Scientist: A tryptophan stands out at this site, on a strand of the target, a nuclear transport factor 2 family protein from Luteibacter.

The target sequence is MKLRNVFLSAAVFLGFAGMAHAATAEADALKTVNDFLQDITRRDKAAMLASAVPHMEILSARKSAEGGLRRLTIEQLVDLIAAQPPGKMVQTLHNPIVHVDNDLAVVWSPYTWTLDGHFSHCASESFNLLKLNGKWVMVSVVDTARDDEKTCSG

The starting minibinder is SILERVDELIEEYLDKMRNEAKSAEDVEKLTEEFKKEIDPLYKELEEKIKKNPTPELEERKPMLDSKAFKARFEFFDIKQALLKKEEEKQ

Computed backbone of the complex, before any changes:
């Protein structure tokens, strides 16, 4: 009776602590990204800027860009988002992969972009984050794009 | 139809951006003109859908929404290409 209670308590405590620690780091990095995507939907300029380092670059492979590479800063993206016609913009991640080591996080995902629930484009996207002063912030974003829904991964 | 007017306006400004803009300043001016012209058309389109939604309106409005969204990013790309050319002339 005494040995069984001690053994059960030790096993439960160790397993619970280990799970909580690992999930918290990855969950926090993913939450930072998901909050940013919600801020895009809200067109919340200040919140979008606060999620990233100043002048964070967003690099996209796009045929319409010079040399096939679009370079946006976070400030330019905020302005482009604010200028869109009325309608609900939603970026939905599909089974994101999260890697964390110390103060570095990478969130990689296929995504779909919809306008009032209708397909606009899809791509794969990598969010690169650093933990600065105890807070996850985005430091770069890289993506592709596909305009044909039939070619989407996922 | 209002659908055709919106589509023609987007195509008109894509053509102007691709073929008439010669500087980043030209792109900025054309972008402001586009906003002034498309905003009232979008208001008219949305009011028409509210009063008399048809399968055609409900199916085609989202295609125009996506086209307008992508056009704004192409305007940006053209501006950046022109800025690069202007810098190379310095």

How does the binder meet that tryptophan?

Colleague: Binder Phe69 rests against it, at target position 113. Most starting contacts come from the binder's third helix, which carries Phe69. The structures, and every verdict on whether a change strengthens, weakens or maintains binding, are computed rather than measured.

Scientist: What happens with Pro62→Asn, Phe69→Trp and Lys84→Asn, all in that helix?

Colleague: The mutant is a poorer predicted binder than the start. Asn62 and Asn84 gain hydrogen bonds to target His118 and Glu66, respectively. Trp69 reaches target Ile81 but leaves His121. The larger ring may fit less well, though no change is isolated.

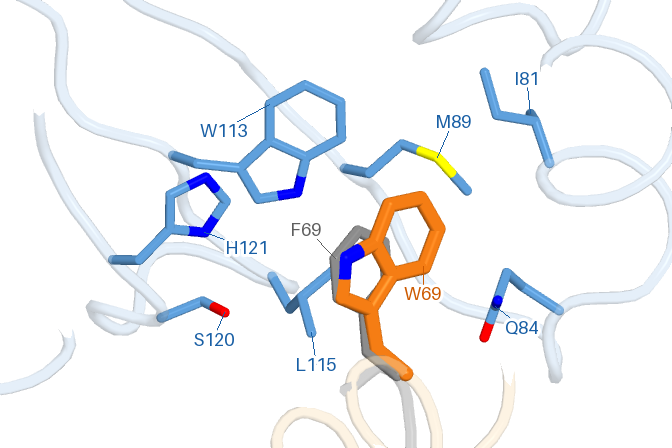
Phe69→Trp, with the old side chain gray, the new one orange, and target residues including Ile81, Trp113 and His121 blue. These views use one predicted model apiece and draw its polar contacts as dashes; the text goes by what most predictions agree on, which may be fewer bonds.

Scientist: And Lys70→Arg with Phe76→Tyr, on the same helix?

Colleague: Predicted affinity holds about level, so the start remains the running best. Lys70 hydrogen-bonds to the target's Ser120 backbone and forms a salt bridge with its Asp147, whereas arginine only grazes them. Tyr76 adds hydrogen bonds to target Gln76 and the Arg71 backbone.

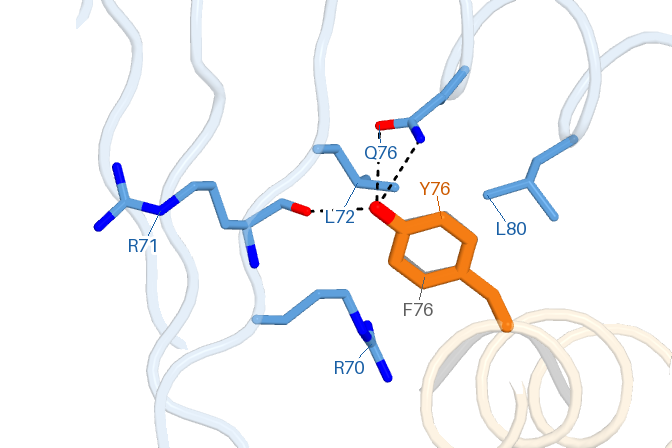
Phe76→Tyr beside target Arg71, Leu72, Gln76 and Leu80.

Scientist: What about Asp77→Gln alone?

Colleague: Predicted affinity falls sharply. Glutamine keeps the hydrogen bond to target Ser64 but loses the salt bridge to target Arg70, and neighboring binder Phe76 loses contact with that arginine too. This suggests the negative charge matters.

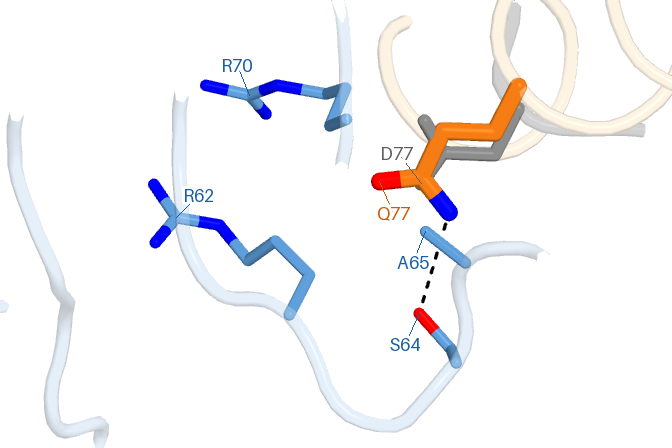
Asp77→Gln with target Ser64, Ala65 and Arg70.

Scientist: How do Lys70→Tyr and Gln80→Leu fare?

Colleague: That mutant is far inferior by the score. Tyr70 gives up lysine's links to target Ser120 and Asp147, while position 80, further along the helix, hardly reaches the target either way. Binder Ser66, Phe69 and Phe76 also lose packing, so the damage may extend beyond the changed positions.

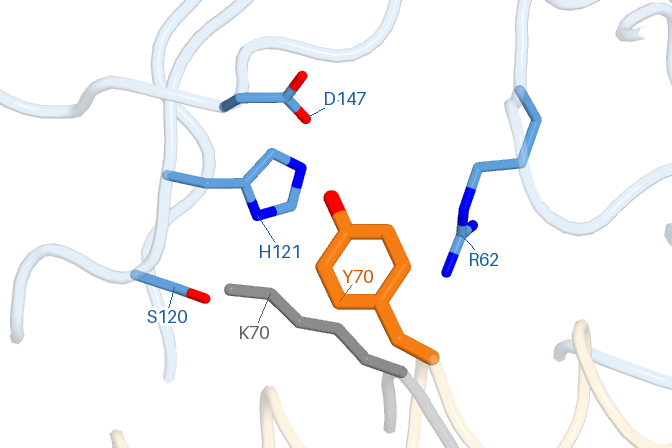
Lys70→Tyr near target Ser120, His121 and Asp147.

Scientist: What does Ser66→Asp do in the third helix?

Colleague: It is expected to help, and this mutant becomes the running best. Both side chains touch and hydrogen-bond to target Ser120, so the contacts don't explain the gain. A carboxylate may simply accept that bond more strongly.

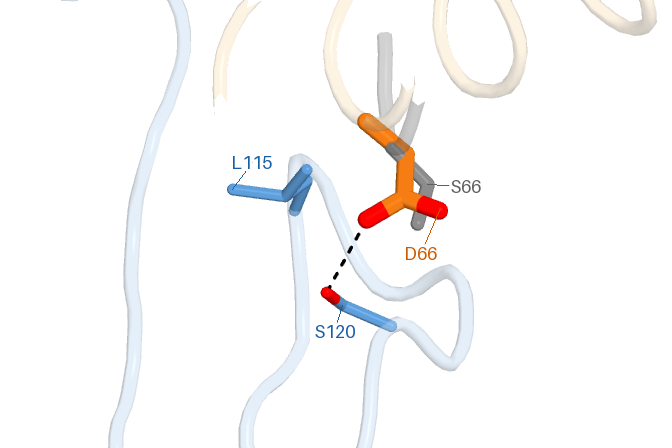
Ser66→Asp alongside target Leu115 and Ser120.

Scientist: Suppose we add Lys70→Arg and Phe73→Lys.

Colleague: The pair is expected to hurt, and is dropped. Arginine again loses lysine's polar links. Phe73 lies against target Arg70, Leu77 and Leu80, but Lys73 abandons the leucines and brings a positive charge near that arginine. Since Lys70→Arg appears in an earlier neutral mutant, position 73 is the likelier cause.

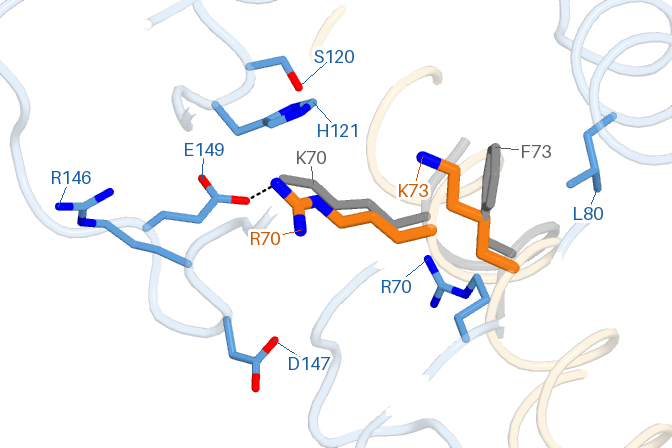
Phe73→Lys and Lys70→Arg with target Arg70, Leu80, Ser120 and Asp147.

Scientist: And Tyr42→Phe in the second helix, with Arg72→Tyr in the third?

Colleague: Predicted affinity rises, and both carry forward. Phe42 keeps contact with target Pro85 but leaves Pro86. Tyr72 lies against target Ala83, replacing arginine's hydrogen bond to that backbone. Binder Lys35 now meets Ala83 too, although Phe73 loses target Leu77. This alanine and proline patch may prefer less polar partners, but neither change can be credited alone.

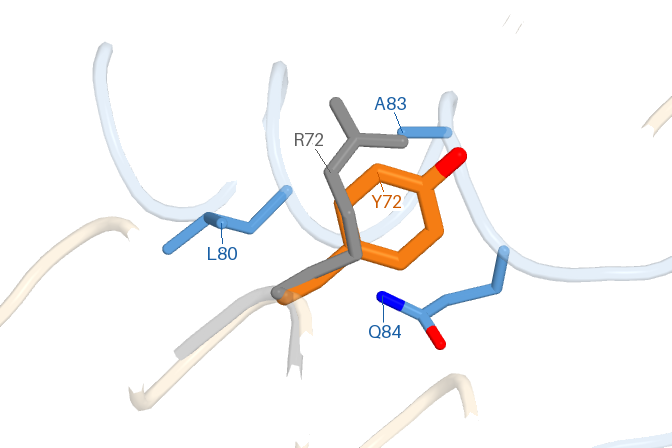
Arg72→Tyr next to target Leu80, Ala83 and Gln84.

Scientist: What comes of Phe69→Tyr?

Colleague: It is about equal by the score, and isn't kept. The ring stays against target Gln84, Trp113 and His121 while losing Met89. The site seems to tolerate the hydroxyl without rewarding it.

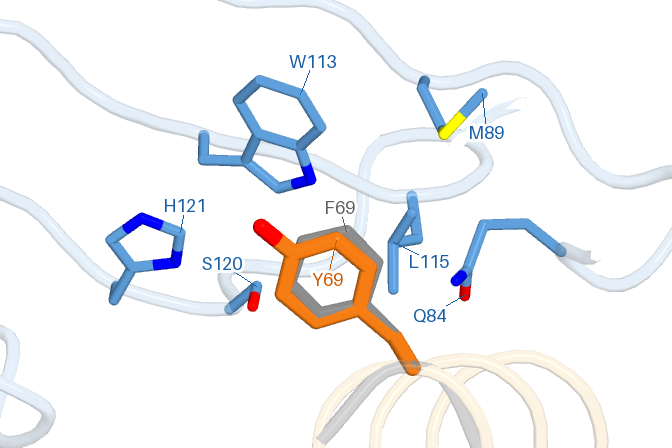
Phe69→Tyr among target Gln84, Met89, Trp113 and His121.

Scientist: How about Glu37→Lys in the second helix?

Colleague: Predicted affinity is essentially unchanged, so Glu37 stays. Neither side chain has a steady target contact, which probably explains why reversing the charge matters so little.

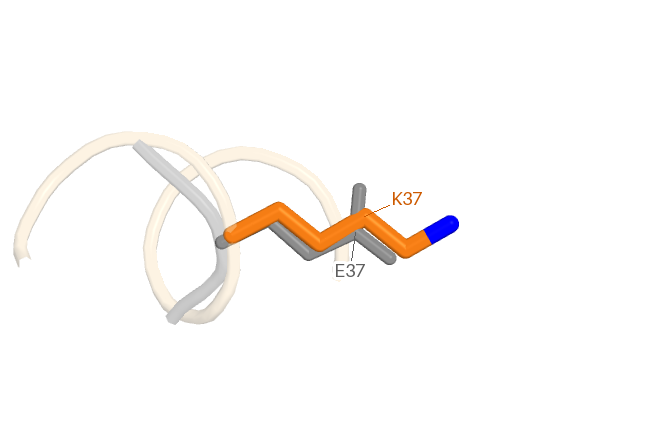
Glu37→Lys, with no target residue close enough to draw.

Scientist: And Phe42→Trp?

Colleague: It is expected neither to help nor to hurt, and Phe42 remains. The larger ring spans target Pro85 and Pro86, while binder Lys35 slips off target Ala83. Those effects may cancel.

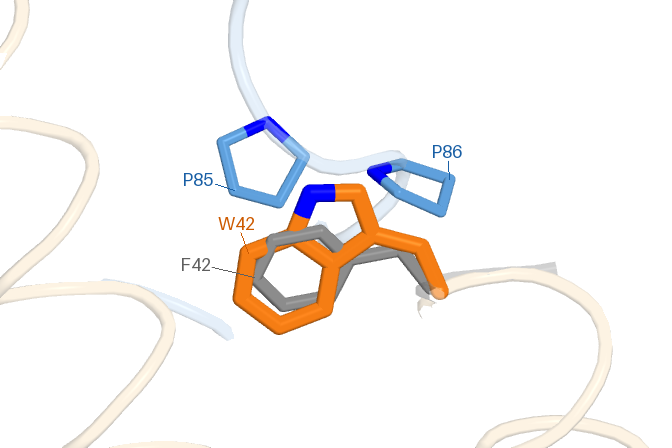
Phe42→Trp beside target Pro85 and Pro86.

Scientist: What about Asp39→Ile, also in the second helix?

Colleague: This is a poorer predicted binder than the running best. Aspartate only brushes target Ala83, isoleucine makes no lasting contact, and binder Lys61 even gains a hydrogen bond to the target's Pro86 backbone. The contacts leave the decline unexplained.

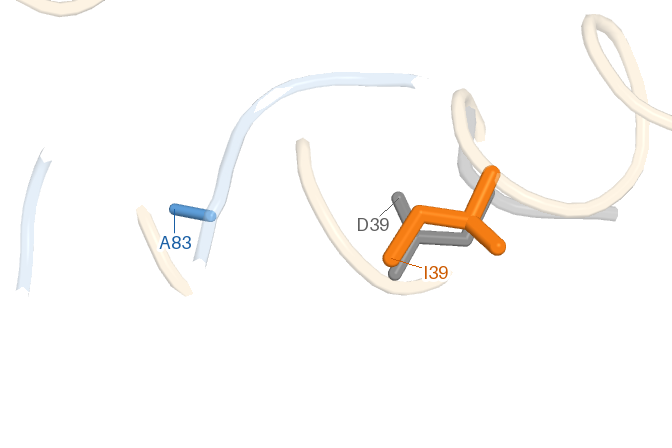
Asp39→Ile with target Ala83.

Scientist: What does Phe76→Tyr do by itself?

Colleague: It gives a comparable predicted binder, so Phe76 stays. Tyrosine preserves the packing, including against target Leu72 and Leu80, and again hydrogen-bonds to target Gln76 and the Arg71 backbone. Those bonds may only repay the cost of taking the hydroxyl out of water.

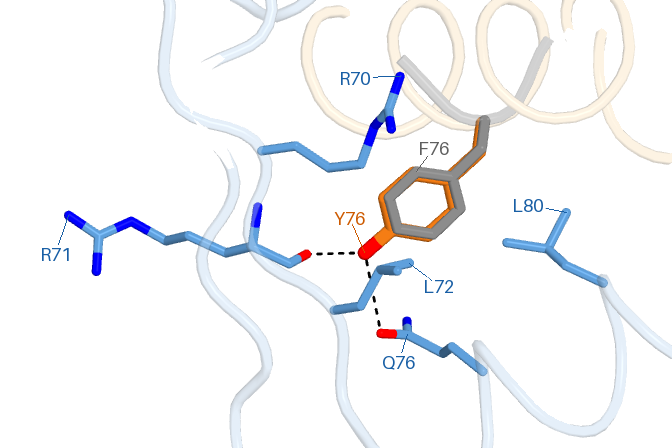
Phe76→Tyr among target Arg70, Arg71, Leu72, Gln76 and Leu80.

Scientist: And Glu59→Ile in the third helix?

Colleague: The mutant is roughly level by the score, and the running best stands. Neither residue engages the target consistently. Binder Lys35 loses its contact with target Ala83, apparently at little cost.

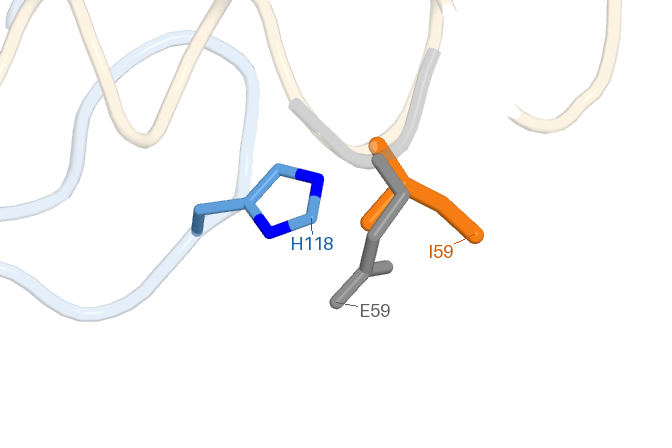
Glu59→Ile with target His118.

Scientist: What happens with Phe69→Asn and Asp77→Trp?

Colleague: They are expected to hurt badly. Asn69 hydrogen-bonds to target Gln84 but gives up the ring's packing against Met89, Trp113 and His121. Trp77 touches target Arg70, with neither the salt bridge nor the bond to Ser64. The binder shifts, and its second helix loses contacts with target Ala83, Pro85 and Pro86. Losing the charge at 77 plausibly contributes, given the Asp77→Gln result.

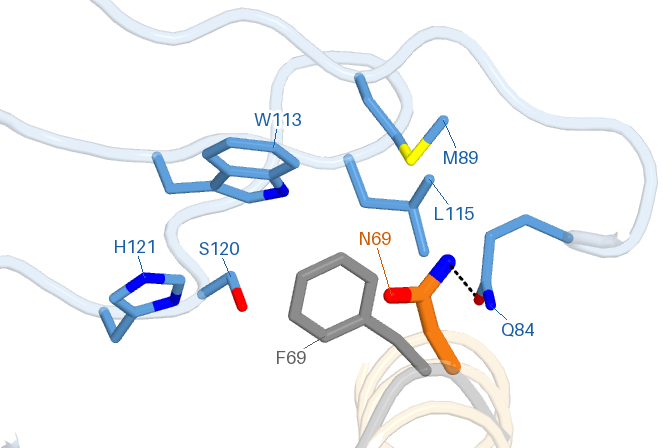
Phe69→Asn near target Gln84, Met89, Trp113 and His121.

Scientist: How do Ile38→Leu, Asp65→Gly and Phe69→Tyr fare together?

Colleague: The mutant is a better predicted binder, and becomes the running best. From the second helix, Leu38 reaches target Pro85, where isoleucine has no steady contact. In the third, Gly65 gives up contact with that proline but removes a negative charge near target Asp116. Tyr69 keeps target Gln84, Met89 and Trp113 while leaving His121. Binder Lys61 also gains a bond to the target's Pro86 backbone. Since Phe69→Tyr alone is neutral, new packing or relieved repulsion may be responsible, though neither is isolated.

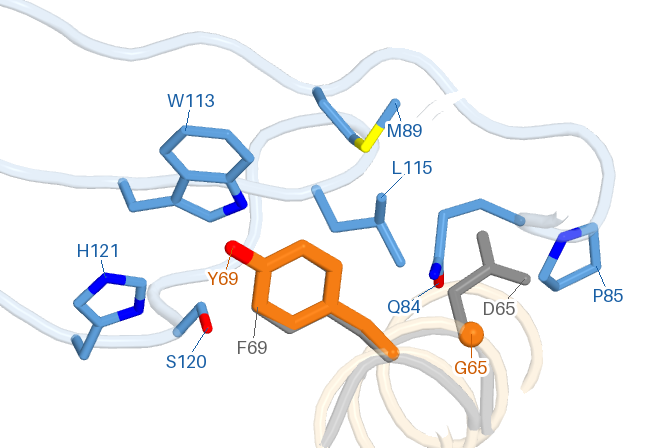
Phe69→Tyr and Asp65→Gly with target Gln84, Pro85, Met89, Trp113 and Leu115.

Scientist: Which design is best overall?

Colleague: That one, which is far superior to the start by the score and has a confidently predicted interface. It carries Ile38→Leu, Tyr42→Phe, Asp65→Gly, Ser66→Asp, Phe69→Tyr and Arg72→Tyr.

Its sequence is SILERVDELIEEYLDKMRNEAKSAEDVEKLTEEFKKELDPLFKELEEKIKKNPTPELEERKPMLGDKAYKAYFEFFDIKQALLKKEEEKQ

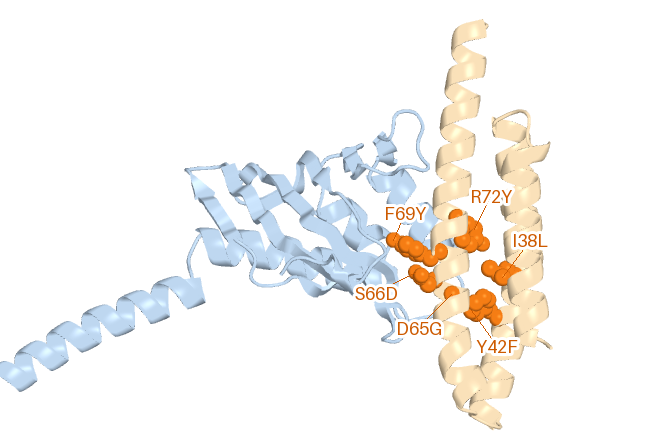
The final complex, with the target pale blue, the binder pale orange, and side chains that differ from the start as orange spheres.

Scientist: So what does this target want from a binder?

Colleague: The predictions favor a helix presenting aromatic rings: phenylalanine or tyrosine at 69 against target Trp113, phenylalanine at 73 against target Leu77 and Leu80, and either ring at 76. Beside them, they favor Asp77 for target Arg70 and Ser64, Asp66 for target Ser120, and probably Lys70 for that serine's backbone. Binder Leu38, Phe42 and Tyr72 cover the target from Ala83 to Pro86, though their gains come only in combinations.

Above all, the predictions disfavor losing the charge at binder position 77. Less certainly, they argue against lysine at 73, tyrosine at 70, tryptophan or asparagine at 69, and an acid at 65 near target Asp116. Extra hydrogen bonds alone don't reliably raise predicted affinity.